The target is a bacterial transcriptional repressor, or possibly a single domain of one. Its binding site spans a helical surface and neighbouring loops, and the binder is a 72-residue minibinder that meets it with two helices.

Target sequence: MQIANLKHSKQRDAILEFLMTRKDHPTADTVYQNVREQFPNISLGTVYRNLTLLAEIGQIQKIAIGNGADHFDACTDPHYHFICIDCGSVQDLPVEEIDFKDKIISSGFDGSITGHITYFYGHCGECERRRKSLKKSSLH

Starting binder sequence: SKQREEDIKTLIEYIEDYVFMYRIIQKLKRIIKESKSDFERSRAKYMLKMVQGIKKMTFNLILKWIEIIRNQ

A model of the two together, with the target as the first chain:
């Protein structure tokens, strides 16, 4: 459903502004903890609802993690995300979006394609460095 | 009063949150029942627990704000 009402434009603006300052793709709880400083009576429900609605109208991107909370990204340009299976962090991958259209059409698919979703999983650099640091400590 | 008007706006927000959470819960339950993807069902089960918790918290806020407004 299109969200066209103006009932909480200040709260929604604050949520979007916070997301625009971040590159670590915060969860709804992180957004909530930040915006409640300005809006003491805001609920996690209100934050979650606004984030979900912003994602539905394309102003932000929702990053779904299988066994974890959703993360949110103010950048809506096509790009890929990396999810660390150790710490749960979500990072942008510095690669251009891959156009699979020709390959899919060659397979015999006769529909139209409007997008795709791909997540990459593994161990982020911080977790790899921490693991290496712990190995050095245990050798001494 | 200005305080009463603010509290009514807050209550309305919580009611909207509650209705929204209910709709999300129905969507998640459908995914759990109908999806052929183990990944999608597992994610939906996790999200269902989380959203049900948010809805319960929101319901408690609704009750609290009704009482606050009644006492004004």
């Amino acid at each position: 459903m299109q969200i066209a009402n103006l009932k909480h434009s200040k709260q929604r603006d604050a949520i979007l502004e916070f997301l625009m300052t971040r590159k670590d793709h915060p969860t709804a709880d992180t957004v909530y903890q930040n915006v409640r400083e300005q809006f003491p009576n805001i609920s996690l429900g209100t934050v979650y609802r606004n984030l979900t609605l912003l994602a539905e109208i394309g102003q932000i991107q929702k990053i779904a993690i299988g066994n974890g909370a959703d993360h949110f990204d103010a950048c809506t340009d096509p790009h890929y995300h990396f999810i660390c299976i150790d710490c749960g962090s979500v990072q942008d991958l510095p690669v251009e979006e891959i156009d699979f259209k020709d390959k899919i059409i060659s397979s015999g698919f006769d529909g139209s394609i409007t997008g795709h979703i791909t997540y990459f999983y593994g161990h982020c650099g911080e977790c790899e460095r921490r693991r290496k640091s712990l190995k050095k400590s245990s050798l001494h | 009063s200005k305080q009463r008007e603010e509290d009514i706006k807050t209550l309305i927000e919580y009611i909207e949150d509650y209705v929204f959470m209910y709709r999300i819960i129905q969507k998640l339950k459908r995914i759990i029942k109908e999806s052929k993807s183990d990944f999608e069902r597992s994610r939906a089960k996790y999200m269902l627990k989380m959203v049900q918790g948010i809805k319960k918290m929101t319901f408690n806020l609704i009750l609290k704000w009704i009482e606050i407004i009644r006492n004004q």

The site's main helix carries target Leu44, Gly45, Thr46, Tyr48, Arg49 and Thr52. Target Asn41 and Ser43 lie in the loop before it, and another loop runs from Ala64 to Asp70. All structures and binding outcomes here are computed predictions, with nothing measured experimentally. Each step mutates the incumbent, the best design so far, and is compared with it.

## Step 1: Ile54Phe

For this binder, Ile54Phe is predicted to hinder binding severely. Ile54, on binder helix 2, rests against target Leu44 and Tyr48, whereas the variant cannot be placed reliably on the target. A rigid aromatic ring may be too bulky for the space that isoleucine fills. The starting design remains the incumbent.

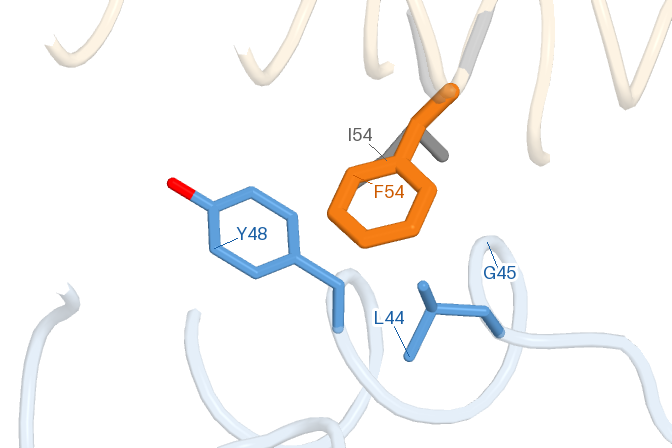
Ile54Phe overlaid on the incumbent's pose, with the old side chain gray, the new one orange, and target Leu44, Gly45 and Tyr48 blue. In every panel, a dashed line is a polar contact in that particular model; the text counts only contacts that most of the models share.

## Step 2: Glu13Arg + Glu16Ala + Leu61Val

Against the incumbent, Glu13Arg + Glu16Ala + Leu61Val computes as far worse and is dropped. Both glutamates, on binder helix 1, form salt bridges with target Arg49, while Leu61 on helix 2 only grazes target Ser43. The variant has no dependable bound model. Removing both acids and putting a positive charge beside Arg49 plausibly turns attraction into repulsion, though no mutation is isolated.

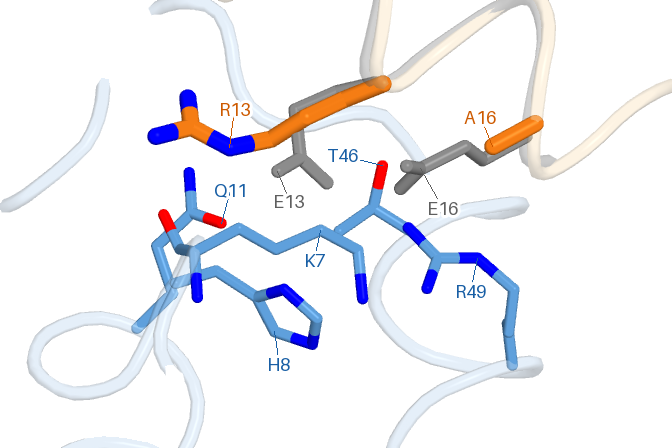
Glu13Arg and Glu16Ala overlaid on the incumbent's pose, near target Gln11, Thr46 and Arg49.

## Step 3: Tyr14Val + Lys27Asn

Tyr14Val + Lys27Asn greatly weakens predicted binding. On binder helix 1, Tyr14 hydrogen-bonds to the backbone of target Asn41 and lies against target Ser43, while Lys27 has no consistent partner. The variant's placement is uncertain. Valine lacks both the reach and the hydroxyl of tyrosine, making it the likelier cause, but the pair is tested together and neither is kept.

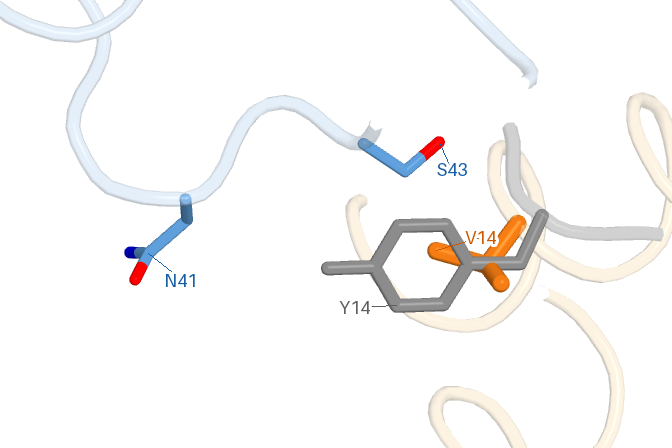
Tyr14Val beside target Asn41 and Ser43.

## Step 4: Glu13Gln + Tyr14Leu

On this prediction, Glu13Gln + Tyr14Leu would make binding much weaker, so the incumbent stands. No trustworthy complex emerges, leaving only the old contacts to reason from. Glutamine cannot form the salt bridge to target Arg49, and a leucine side chain cannot hydrogen-bond to target Asn41. Either loss could contribute.

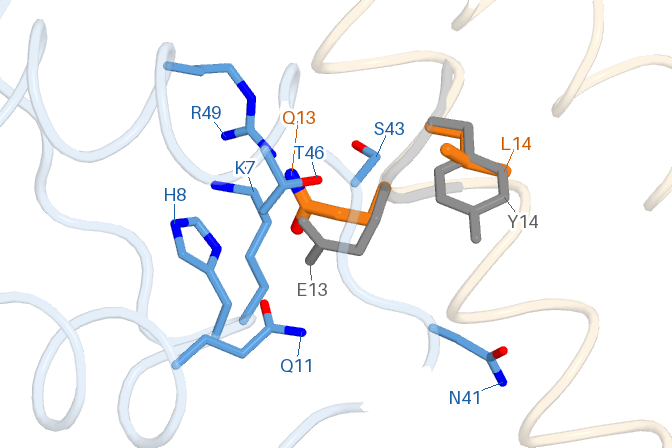
Glu13Gln and Tyr14Leu overlaid on the incumbent's pose, near target Asn41, Ser43, Thr46 and Arg49.

## Step 5: Asp17Gln + Phe39Thr + Val51Pro

For this binder, Asp17Gln + Phe39Thr + Val51Pro is expected to hinder binding greatly and is discarded. Asp17, on binder helix 1, hydrogen-bonds to target Ser43 and Thr46 and pairs with Arg49. On helix 2, Phe39 covers target Gly66 and Val51 meets target Tyr48. The variant finds no convincing position. Glutamine may be too long, threonine offers less surface, and proline may kink helix 2, but these effects cannot be separated.

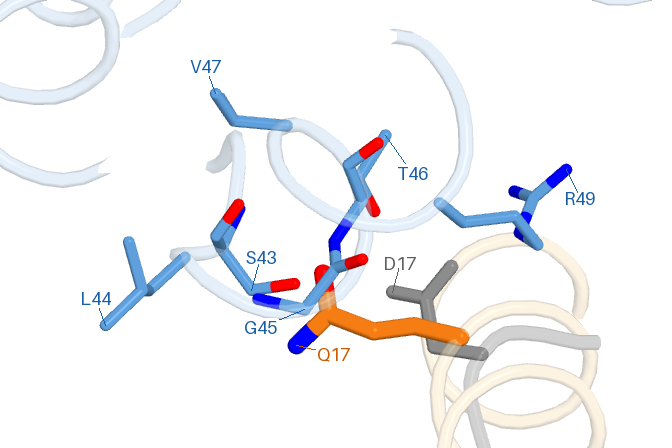
Asp17Gln overlaid on the incumbent's pose, among target Ser43, Gly45, Thr46 and Arg49.

## Step 6: Arg43His

Compared with the incumbent, Arg43His is predicted to bind far better. Arg43, on binder helix 2, forms a salt bridge with target Asp70. Histidine hydrogen-bonds to that aspartate instead, nestles against target Ala64, Ile65 and Gly66, and bonds to the backbone of Ile65 and Gly68. Its own backbone bonds to that of target Gly66, and binder Tyr46 gains contact with target Ala69.

The compact polar ring seems to let this loop settle closer than a long arginine does, and the loop's glycines leave its backbone accessible. This variant becomes the incumbent.

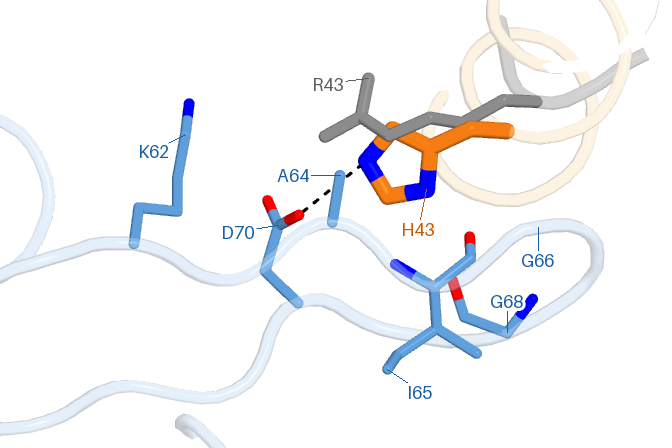
Arg43His with target Ala64, Ile65, Gly66, Gly68 and Asp70.

## Step 7: Ile24Glu + Leu28Phe

Ile24Glu + Leu28Phe improves modelled binding, and both are carried forward. On binder helix 1, Ile24 only brushes target Tyr48, whereas Glu24 lies against it and forms a hydrogen bond. Phe28 just reaches the same tyrosine, where Leu28 has no lasting contact. A carboxylate suits the tyrosine hydroxyl and may explain the gain, although it is not tested alone. The improvement comes despite binder Lys27 now sitting near the like charge of target Lys62.

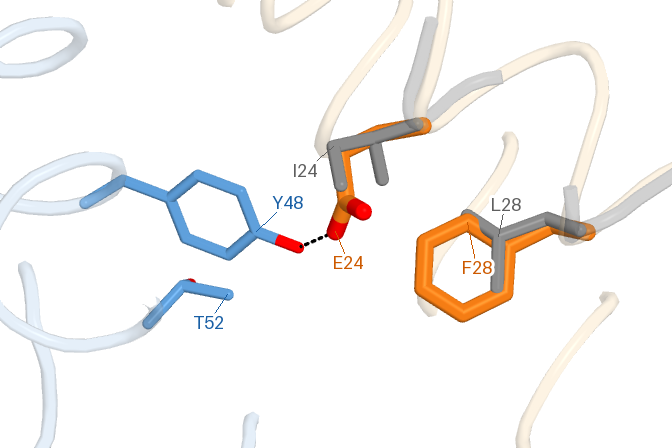
Ile24Glu and Leu28Phe near target Tyr48 and Thr52.

## Step 8: Asp17Leu

On this prediction, Asp17Leu would make binding far weaker, and it is not kept. Leucine still fits against target Gly45, Thr46 and Arg49, but the aspartate's hydrogen bonds and salt bridge disappear. Binder Tyr14 also loses target Asn41 and Ser43, and binder Glu13 leaves target Thr46. A nonpolar side chain here probably covers polar groups at the start of the target helix without satisfying them.

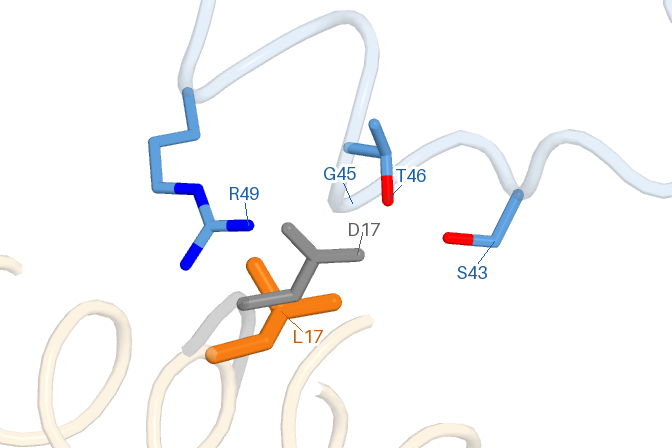
Asp17Leu among target Ser43, Gly45, Thr46 and Arg49.

## Step 9: Tyr14Leu + Ser42Arg + Ile54Val

For this binder, Tyr14Leu + Ser42Arg + Ile54Val sharply hinders predicted binding. Leu14 loses the bond to target Asn41 and only skims Ser43. On binder helix 2, Arg42 gives up serine's hydrogen bond to target Asn67 for a glancing contact with Gly66, and the shorter Val54 keeps target Leu44 but loses Tyr48. Each mutation thins the interface, so the cost may be shared. The incumbent is unchanged.

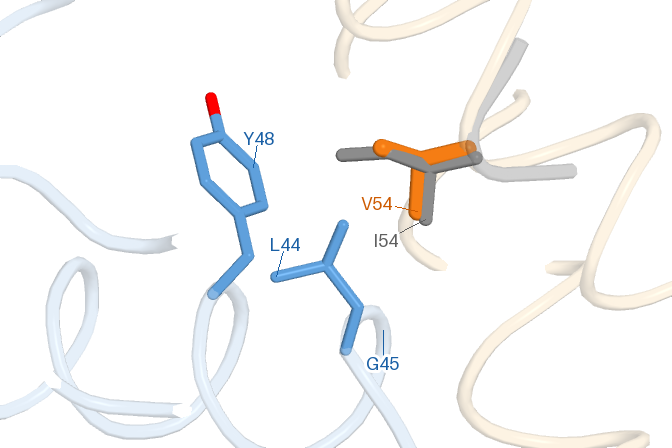
Ile54Val beside target Leu44, Gly45 and Tyr48.

## Step 10: Phe20Gln + Phe39His

Against the incumbent, Phe20Gln + Phe39His computes as much worse and is set aside. Phe20, on binder helix 1, lies across target Tyr48, Arg49 and Thr52, and Phe39 by now contacts target Ala64, Ile65, Gly66 and Tyr121. The variant yields no reliable arrangement. More polar side chains presumably replace these broad hydrophobic surfaces poorly, at one site or both.

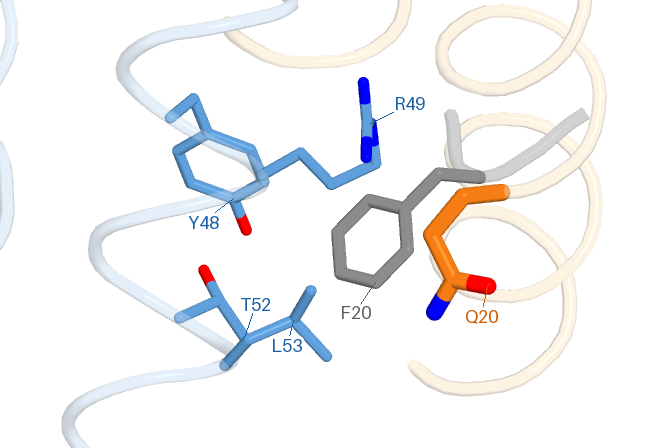
Phe20Gln overlaid on the incumbent's pose, with target Tyr48, Arg49, Thr52 and Leu53.

## Step 11: Asp17Ser

Asp17Ser has essentially no effect on predicted binding, and the incumbent keeps aspartate. Serine loses the salt bridge and the bond to target Ser43, yet stays against target Gly45 and hydrogen-bonds to Arg49 and to the side chain and backbone of Thr46. Beside the leucine result, this suggests that hydrogen bonding from a short side chain matters more here than charge.

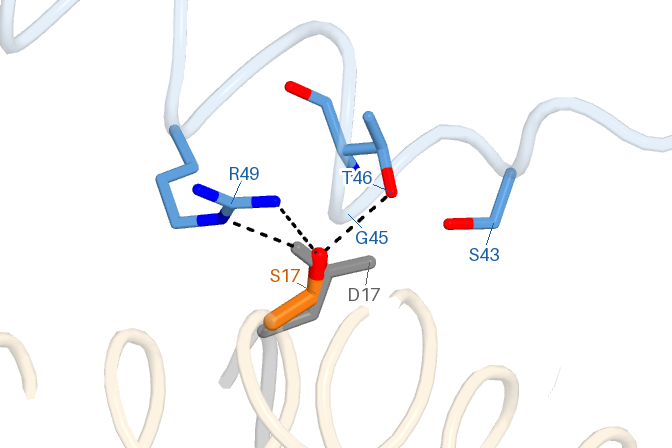
Asp17Ser among target Ser43, Gly45, Thr46 and Arg49.

## Step 12: Glu13Gly + Asp17Pro

On this prediction, Glu13Gly + Asp17Pro would make binding weaker, so neither is retained. Both positions lose their salt bridges to target Arg49. Gly13 hardly reaches target Thr46, and Pro17 sits on target Gly45 and Thr46 without hydrogen bonds. Glycine and proline also tend to destabilize helices. A new contact between binder Thr10 and target Asn41 apparently does not compensate.

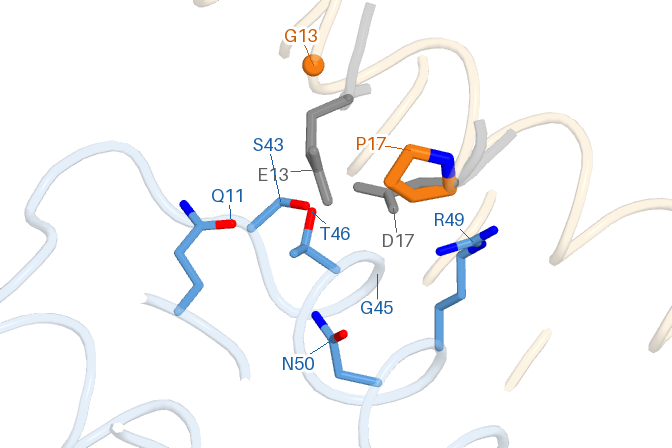
Glu13Gly and Asp17Pro near target Ser43, Gly45, Thr46 and Arg49.

## Step 13: Lys9Glu + Glu13Thr + Met47Gln

For this binder, Lys9Glu + Glu13Thr + Met47Gln is predicted to help binding, and all three enter the incumbent. Position 9, on binder helix 1, has no stable target contact before or after. Thr13 stays against target Thr46 but gives up the salt bridge to Arg49. On helix 2, Gln47 trades methionine's packing against target Tyr48 and Asp70 for faint contacts with those residues, Gly68 and Ala69. Binder Lys27 is no longer close to target Lys62, which may ease repulsion, but the contacts do not clearly explain the gain.

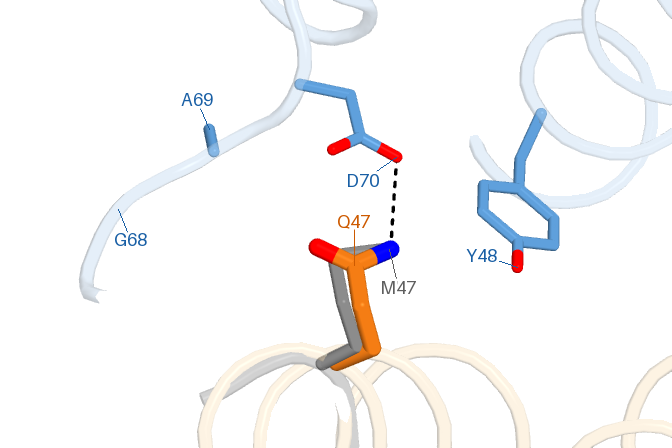
Met47Gln with target Tyr48, Gly68, Ala69 and Asp70.

## Step 14: Met21Leu + His43Met

Relative to the incumbent, Met21Leu + His43Met is predicted to bind worse and is dropped. Leu21, on binder helix 1, keeps target Tyr48 but loses Gly45. Met43 still lies against target Ala64 and Gly66 but cannot donate histidine's hydrogen bond to Asp70. Binder Glu24 also loses its packing against target Tyr48, as does binder Phe39 against target Ala64 and Ile65. Either mutation could be loosening the fit.

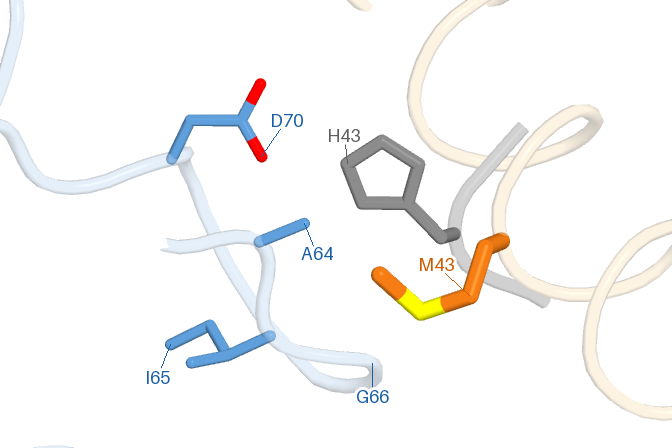
His43Met beside target Ala64, Ile65, Gly66 and Asp70.

## Step 15: Thr13Gln

Thr13Gln leaves computed binding about the same, and threonine stays. The longer side chain exchanges contact with target Thr46 for a hydrogen bond to target Gln11, apparently an even trade.

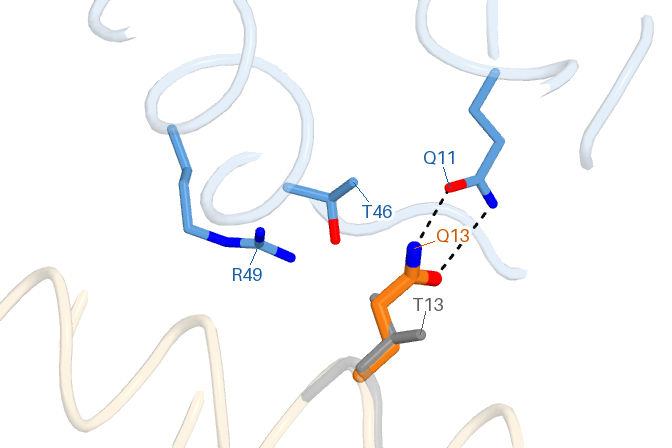
Thr13Gln near target Gln11, Thr46 and Arg49.

## Step 16: Thr13Gln + Met21Leu + Tyr46Phe

On this prediction, Thr13Gln + Met21Leu + Tyr46Phe would make binding little different, so the incumbent holds. Gln13 hydrogen-bonds to target His8 and Gln11 while retaining Thr46, and Leu21 again keeps only target Tyr48. Binder Phe46 covers target Asn67, Gly68 and Ala69 as tyrosine does, suggesting that the hydroxyl is dispensable. Leucine's tolerance here points to His43Met as the likelier cost in step 14, unless the other mutations mask a penalty.

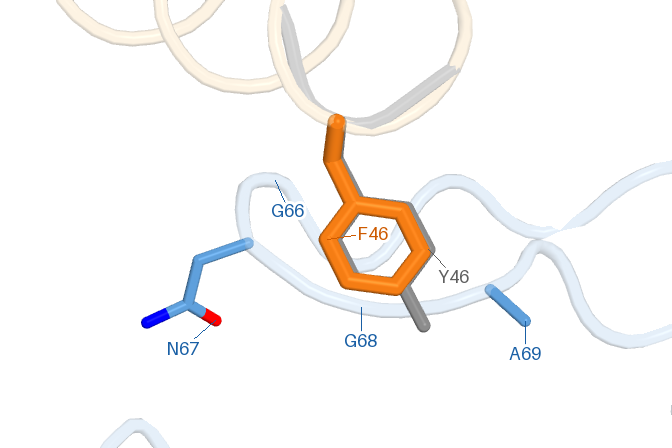
Tyr46Phe alongside target Gly66, Asn67, Gly68 and Ala69.

## Step 17: Thr13Leu + His43Lys

For this binder, Thr13Leu + His43Lys is expected to hinder binding heavily and is not adopted. Position 13 shifts from target Thr46 to His8. Lys43 retains target Ala64 and Gly66 but, despite its charge, makes no bond to Asp70. Packing is also lost between binder Glu24 and target Tyr48, and between binder Phe39 and target Ala64. Together with the arginine and methionine variants, this suggests that the loop prefers histidine's shape to a long flexible chain, although Leu13 may contribute.

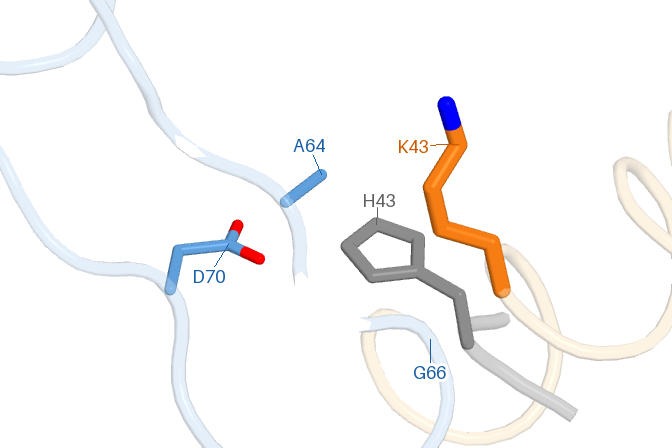
His43Lys beside target Ala64, Gly66 and Asp70.

## Step 18: Tyr14Gln + Phe28Ile

Against the incumbent, Tyr14Gln + Phe28Ile computes as worse, and neither is kept. Gln14 hydrogen-bonds to target Ser43 instead of the Asn41 backbone, while binder Asp17 loses its own bond to that serine. Ile28 loses the light contact with target Tyr48, and binder Glu24 disengages from that tyrosine too. Each aromatic ring may help position a neighbour, but their contributions are not separated.

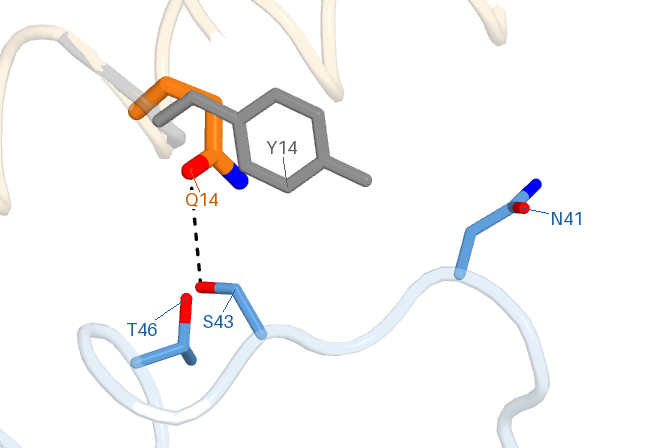
Tyr14Gln near target Asn41, Ser43 and Thr46.

## The best design and what the predictions favor

The best design is the incumbent from step 13, which carries Lys9Glu + Glu13Thr + Ile24Glu + Leu28Phe + Arg43His + Met47Gln. It is predicted to bind far better than the start, and its interface is modelled with confidence.

Final binder sequence: SKQREEDIETLITYIEDYVFMYREIQKFKRIIKESKSDFERSHAKYQLKMVQGIKKMTFNLILKWIEIIRNQ

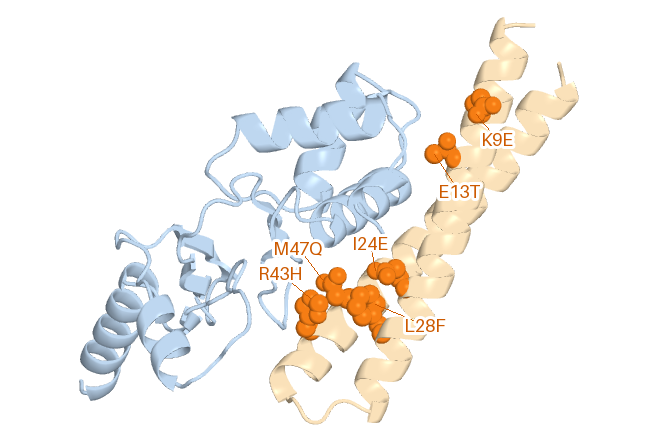
The whole final complex, with the target pale blue, the binder pale orange, and side chains that differ from the start as orange spheres.

At the target's Ala64 to Asp70 loop, the predictions favor histidine at binder position 43, the only gain traced to a single mutation, flanked by aromatic rings at 39 and 46. At the start of the target helix, they favor a short hydrogen-bonding residue, aspartate or serine, at binder position 17, with binder Tyr14 reaching target Asn41. Around target Tyr48, they favor a hydrophobic surface from binder Phe20, Met21, Met50, Val51 and Ile54, edged by Glu24 and Phe28. Much of this rests on contacts or combined mutations. Binder Glu16 keeps a salt bridge to target Arg49, while position 13 accepts threonine or glutamine.

The predictions argue against leucine at binder position 17 and a bulky ring at 54, as well as long flexible side chains at 43. Less directly, they disfavor replacing Tyr14, making Phe20 and Phe39 polar, placing positive charge beside target Arg49, and putting proline in either binder helix.